# A minibinder against a Hydrogenedentes DNA primase

The binder covered a patch of short strands and loops on a DNA primase from unclassified Candidatus Hydrogenedentes. The patch offered a tryptophan and a phenylalanine, several charged side chains, and loops rich in small or polar residues. All structures and binding outcomes here came from computation, and none was measured.

Target sequence, possibly a single domain of the protein: MIAPKKRRPNGRHQNRLTSNSLPQRVLNVKTSLPAILFYVEELPGMVLRRESGWHDGGLCPFHDDQHAGSFKINLDTGAFRCFSCGAAGGDIIAFYRLRYCTDFMTALSDLEGRAGIWR

Starting sequence of the 63-residue minibinder: SMSKKEEAKEMIRDYIRYNRKKDGPKSAKEILEENREMLDEAAEDFGDIEAFREAMEEVIEED

Predicted structure:
């Protein structure tokens, strides 16, 4: 049966992804908690000079950093990279996991709380 | 608005200053060559590899 799911009217019920699906939860967090607001809170030494693109992040939180300039964040995507210690990730969830040593589900739940996403 | 290359040059100048504060005087060329592998990864993360590499060349020339 090559296309039984196309024929089933179950699309009204079975193809409706809930807000609780993992991909939807990730999308909701990234939409509801803009990277700029997340990083202003997480990086107290960062001086905000622009609202988009790659930006200085201040002292790297992932090694004992004595000088600004090695740690960069992307205000649009939440990506980050330290040019000194090599810590890197593609979004704020990756940052949170590395920063607080949590598993993915814990990080997602904590960030949903920060974003005001209930249930 | 700032071009992608100008944005990359700012990041690279910051990195050079960082290295000089940490490790003392070195030329921009020396710093960028010594950290080539990390900078190649950063160029990919930047999302415009050509602009990032052109920015490195220009920062070396202006040093």
């Amino acid at each position: 049966m090559i296309a039984p799911k196309k024929r089933r009217p179950n699309g009204r019920h079975q193809n409706r992804l809930t807000s609780n699906s993992l991909p939807q939860r990730v999308l909701n967090v990234k939409t509801s908690l803009p990277a700029i607001l997340f990083y202003v809170e997480e990086l107290p030494g960062m001086v905000l000079r622009r609202e988009s693109g790659w930006h200085d992040g201040g002292l790297c939180p992932f090694h004992d950093d004595q000088h600004a300039g090695s740690f960069k964040i992307n205000l649009d995507t939440g990506a980050f990279r330290c040019f000194s210690c090599g810590a890197a990730g593609g979004d704020i969830i990756a940052f949170y996991r590395l920063r607080y040593c949590t598993d993915f589900m814990t990080a997602l739940s904590d960030l949903e709380g920060r974003a005001g996403i209930w249930r | 608005s700032m071009s992608k290359k100008e944005e990359a040059k700012e990041m690279i100048r910051d990195y050079i200053r960082y290295n000089r504060k940490k490790d003392g005087p070195k030329s921009a060329k020396e710093i960028l060559e010594e950290n080539r592998e990390m900078l190649d990864e950063a160029a990919e993360d930047f999302g415009d590899i050509e602009a990032f590499r052109e920015a490195m060349e220009e920062v070396i020339e202006e040093d």

Two binder helices met the target. Helix 1 ran from the target's Arg50 and Trp54, past Lys72, to the loop around His67, while helix 2 faced the target's Trp54, Arg81 and Phe83. Each mutant carried one edit and was compared with the reference, the best design up to that point, beginning with the starting sequence.

## Around Trp54 and the His67 loop

Phe46Asn replaced a ring on binder helix 2 that rested against the target's Trp54. The edit was predicted to impair binding. The mutant could not be placed on the target with confidence. A small polar amide was probably a poor substitute for an aromatic ring in covering the indole.

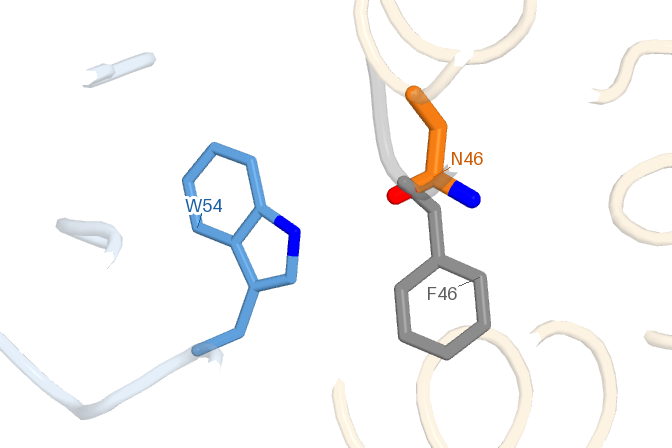
Phe46Asn beside target Trp54, with the old side chain in gray, the new one in orange and target residues in blue. These views use one predicted model apiece and draw its polar contacts as dashes; only those that persist from model to model count as bonds in the text.

Tyr18Phe removed the hydroxyl from a helix 1 tyrosine that hydrogen-bonded to the target's Asp65 and Ser84 and lay against His67, Gly69, Ser70 and Ser84. The modelled interaction got weaker, and no reliable binding arrangement emerged. Because the ring was retained, the loss pointed to the hydroxyl as an anchor between these polar loops.

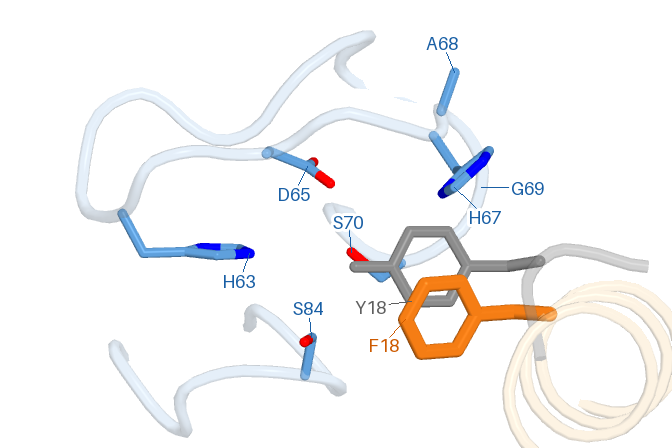
Tyr18Phe among target His63, Asp65, His67, Ser70 and Ser84.

Glu7Gln neutralized a helix 1 side chain that hydrogen-bonded to the backbone of the target's Trp54. Predicted binding was about the same, and the edit was not kept. Glutamine made the same bond, suggesting that it did not require a charge. Elsewhere, binder Asp14 touched target Gly69 and the backbone of binder Phe46 bonded to Trp54, with no evident net benefit.

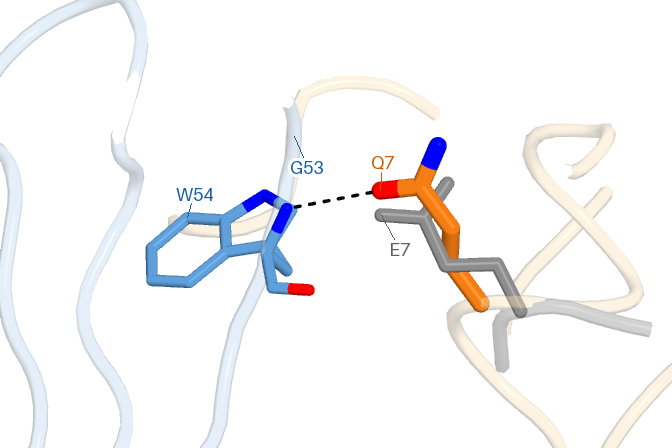
Glu7Gln next to target Gly53 and Trp54.

Met11Asp put a short acid in place of the helix 1 methionine that leaned on the target's Trp54 and Lys72. This was predicted to destabilize the complex severely. The mutant had no dependable position on the target. Although a lysine was nearby, the likely costs were lost nonpolar contact and a carboxylate partly shut away from water.

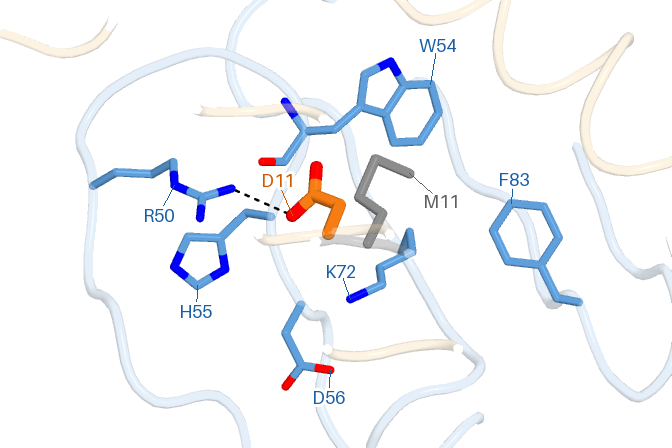
Met11Asp with target Trp54, Asp56, Lys72 and Phe83.

## The Phe83–Ser84 loop

Asn35Arg lengthened a helix 2 residue that had no persistent contact with the target. The mutant was expected to be a much stronger binder and became the reference. Arg35 hydrogen-bonded to the backbone of target Phe83 and Ser84, probably because its long chain could bring donors to carbonyls beyond the reach of asparagine. Binder Tyr18 also gained a hydrogen bond to target His63, while binder Asp45 lost its packing against target Arg81 but kept their salt bridge.

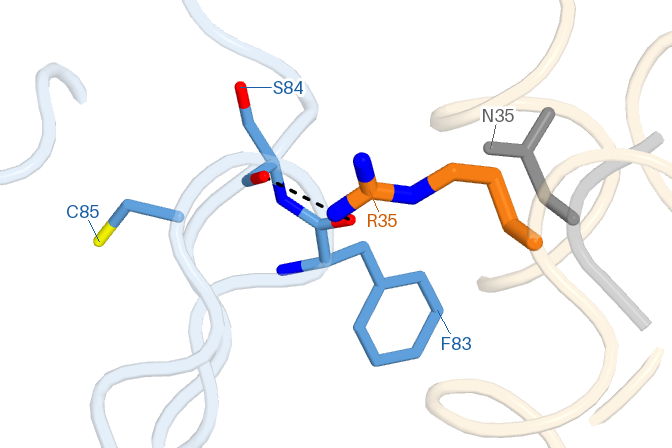
Asn35Arg beside target Phe83, Ser84 and Cys85.

## The target surface facing helix 1

Glu7Gln was tried on the Arg35 reference, where the binder's glutamate both bonded to the backbone of target Trp54 and nestled against that residue. The modelled interaction was essentially unchanged, so Glu7 stayed. Glutamine kept the hydrogen bond without the close packing, which suggested that the bond was the more important contact.

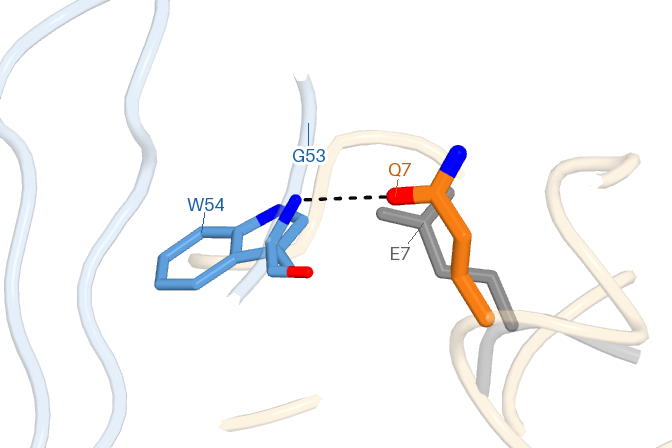
Glu7Gln on the Arg35 design, near target Gly53 and Trp54.

Glu7Ala cut the same side chain back to a methyl group, removing the atoms that bonded to Trp54. This edit was expected to hurt a great deal. Ala7 made no lasting contact with the target, and a new contact between binder Met38 and target Gly86 did not compensate. Taken with the glutamine mutants, this implied a need for a polar group long enough to reach the target backbone.

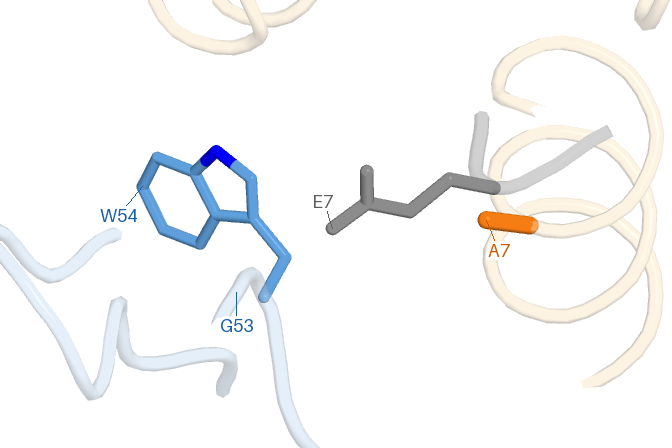
Glu7Ala opposite target Gly53 and Trp54.

Tyr18His exchanged the binder's phenol for a smaller polar ring. In this reference, the tyrosine bonded to target His63, Asp65 and Ser84 and fitted against Ser84 and the loop from Asp65 to Ser70. The modelled interaction got much weaker, and the mutant's placement was uncertain. Histidine can form hydrogen bonds, but its nitrogens probably fell short of where the hydroxyl had sat.

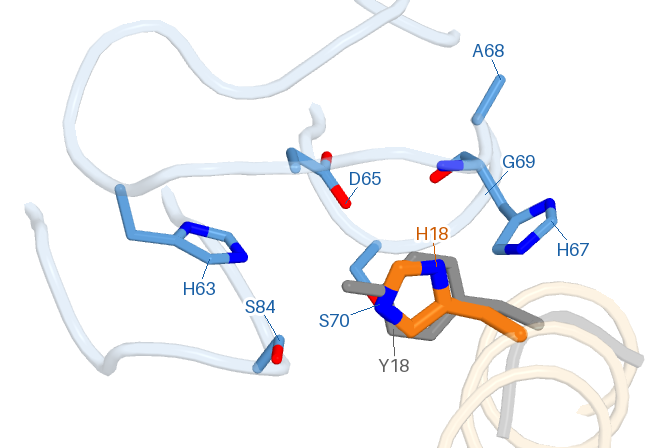
Tyr18His surrounded by target His63, Asp65, His67, Ser70 and Ser84.

Met11Tyr introduced an aromatic ring where the binder's methionine now touched target Phe83 as well as Trp54 and Lys72. The edit was predicted to impair binding sharply. No credible complex was obtained. A rigid, bulky phenol may have been unable to fit a space to which the slender methionine could adapt.

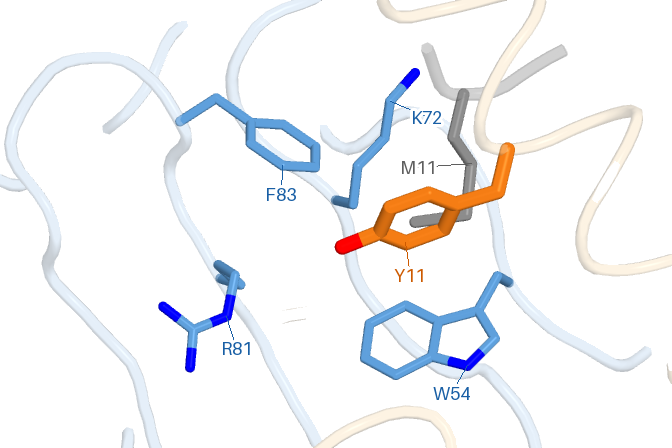
Met11Tyr among target Trp54, Lys72, Arg81 and Phe83.

Tyr18Asn substituted a short amide for the ring that lined the target's His67 loop and bonded to His63, Asp65 and Ser84. The result was expected to be a far weaker binder. Asn18 bonded to target Ser70, but the tyrosine's other contacts were gone. Binder Glu7 also stopped packing against Trp54, while the backbone of binder Phe46 gained a bond to it. Polarity without the ring's reach and surface was apparently insufficient.

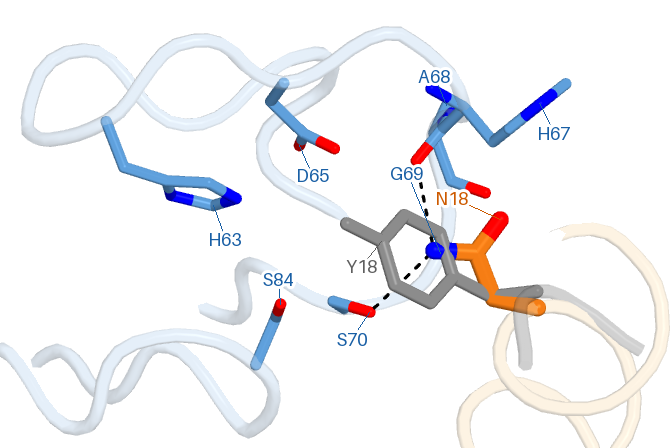
Tyr18Asn with target His63, Asp65, His67, Ser70 and Ser84.

## Arg81 and the nearby loops

Asp45Glu added a methylene to a helix 2 acid that formed a salt bridge with the target's Arg81. The edit was predicted to stabilize the complex, and it was carried forward with Arg35 as the new reference. Glu45 formed the same salt bridge, so the contacts alone did not explain the gain. Glutamate may have reached the arginine more comfortably, and it generally suits a helix better than aspartate does.

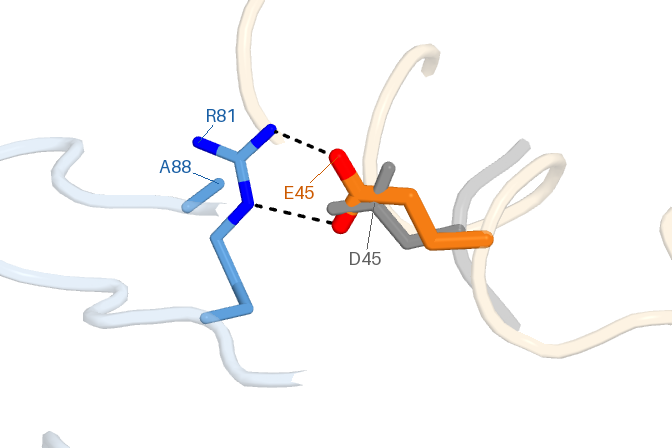
Asp45Glu near target Arg81 and Ala88.

Tyr18Phe was tested on this reference, deleting the binder hydroxyl that bonded to target His63, Asp65 and Ser84. It was predicted to destabilize the complex greatly, and the model settled on no trustworthy arrangement. The improvements on helix 2 had evidently not made the hydroxyl dispensable. With the histidine and asparagine results, this suggested that the site needed both the full ring and its polar tip.

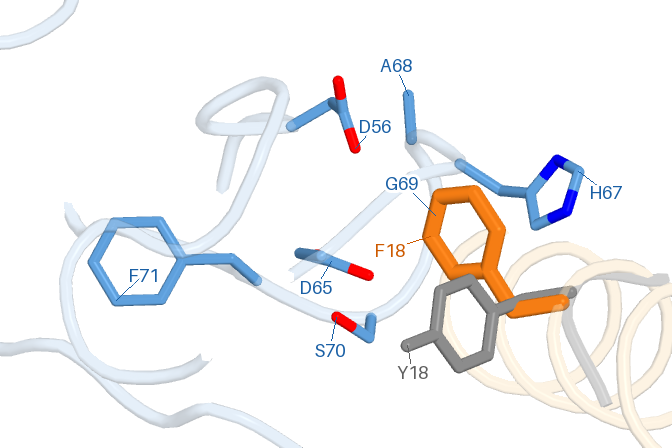
Tyr18Phe, laid onto the earlier design's pose, with target Asp65, His67, Gly69 and Ser70.

Arg35Asn restored the starting residue in place of the binder arginine that bonded to the backbone of target Phe83 and Ser84 and lay along Ser84. The reversal was expected to hurt badly. Asn35 again had no stable partner, and the contacts of binder Tyr18 with target His63 and binder Met38 with target Arg81 disappeared. The His63 bond had now come and gone with the arginine, hinting that holding this loop also helped seat the tyrosine.

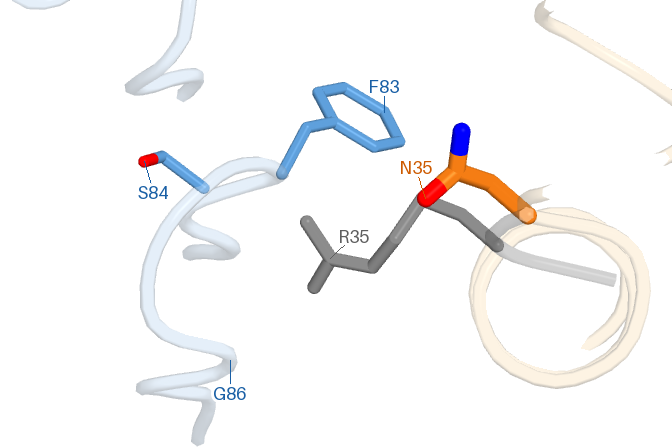
Arg35Asn opposite target Phe83, Ser84 and Gly86.

## Contacts along both helices

Lys21Arg swapped one long basic residue for another where helix 1 touched the target's His67. The edit was expected to make little difference and was not adopted. Arg21 kept that contact, binder Tyr18 gained one with target Ala68, and binder Lys22 lost a hydrogen bond to target Ser84. Either long side chain seemed able to cover the histidine.

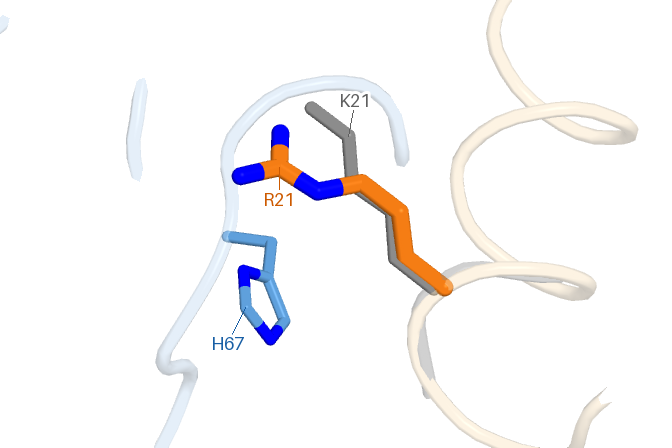
Lys21Arg next to target His67.

Met11Arg placed a long, positively charged side chain where the binder's methionine sat among target Trp54, Lys72 and Phe83. The modelled interaction became far weaker. As with aspartate and tyrosine, the mutant could not be reliably positioned. The guanidinium may have crowded the site and repelled Lys72. All of these replacements added polarity and changed shape, consistent with a preference for a flexible, nonpolar residue.

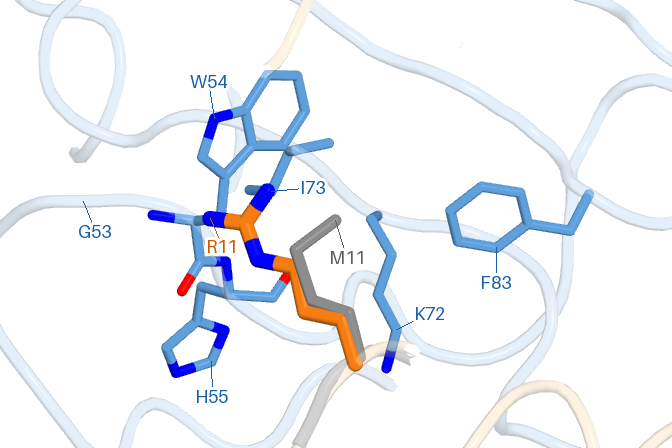
Met11Arg, superimposed on the earlier design's pose, with target Trp54, Lys72 and Phe83.

Arg35Lys changed the basic group that bonded to the backbone of the target's Phe83 and Ser84. The mutant was expected to bind about as well as the reference, which kept its arginine. Lys35 bonded to the Ser84 backbone but not to Phe83. A long, positively charged donor that reached the loop therefore seemed to matter more than the guanidinium itself.

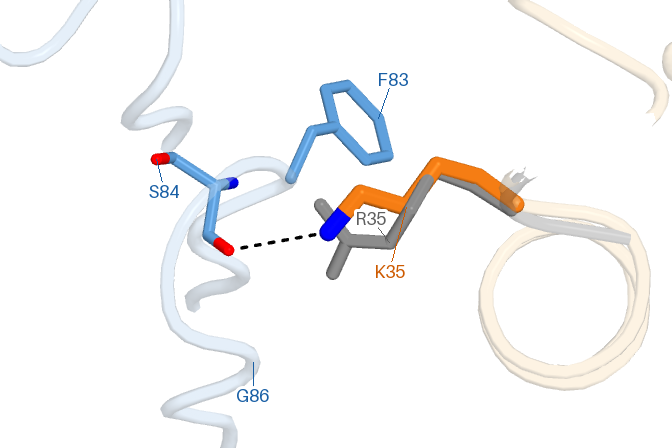
Arg35Lys beside target Phe83, Ser84 and Gly86.

Asp14Ile removed a helix 1 acid that lay against the target's Lys72 and formed a salt bridge with it, but also sat near the like-charged target Asp56. The edit was predicted to impair binding heavily. No convincing bound arrangement was found. Any relief from repulsion was probably outweighed by losing the salt bridge and putting a branched, nonpolar group among charged residues.

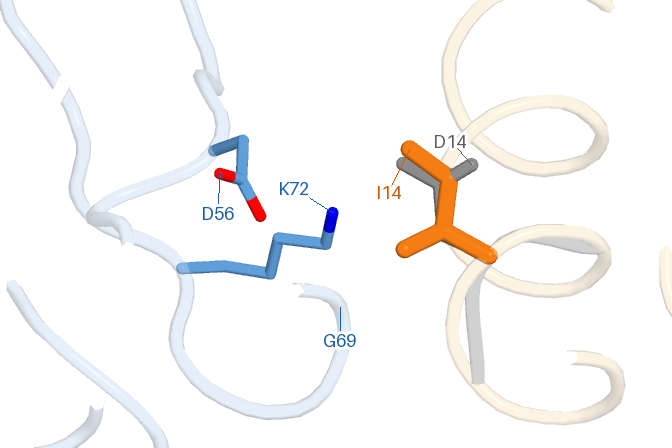
Asp14Ile, overlaid on the earlier design's pose, with target Asp56, Gly69 and Lys72.

## What the target wanted from a binder

The best design overall was Asn35Arg/Asp45Glu. It was expected to be a much stronger binder than the starting design, and its interface was modelled with confidence.

Final sequence: SMSKKEEAKEMIRDYIRYNRKKDGPKSAKEILEERREMLDEAAEEFGDIEAFREAMEEVIEED

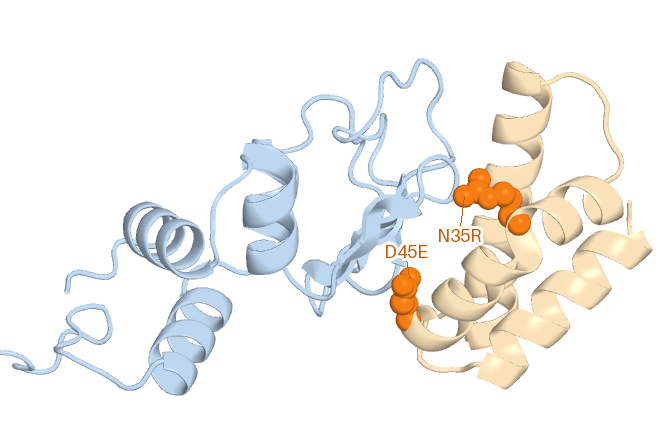
The whole final complex, with the target in pale blue, the binder in pale orange and the side chains that differ from the start as orange spheres.

The predictions favored a nonpolar center, with binder Met11 among target Trp54, Lys72 and Phe83 and binder Phe46 against Trp54. Binder Tyr15, Met38, Leu39 and Ala42 also covered Phe83, though they were never varied. Charged or bulky aromatic residues at position 11 were disfavored, as was a small amide at 46.

Around that center, the predictions favored hydrogen-bonding groups with enough reach. Binder position 18 needed tyrosine to link target His63, Asp65 and Ser84, and no tested substitute served. Position 7 accepted glutamate or glutamine for the Trp54 backbone, and position 35 accepted arginine or lysine for the Phe83–Ser84 loop. Shortening any of these side chains carried a large predicted cost.

The predictions also favored acids opposite the target's basic residues: aspartate at binder position 14 for Lys72, despite nearby Asp56, and glutamate over aspartate at 45 for Arg81. Binder Glu10 and Glu41 made further, untested salt bridges with target Arg50 and Arg81, while position 21 tolerated lysine or arginine. The edits to avoid were chiefly those that removed a polar anchor or brought polarity into the nonpolar center.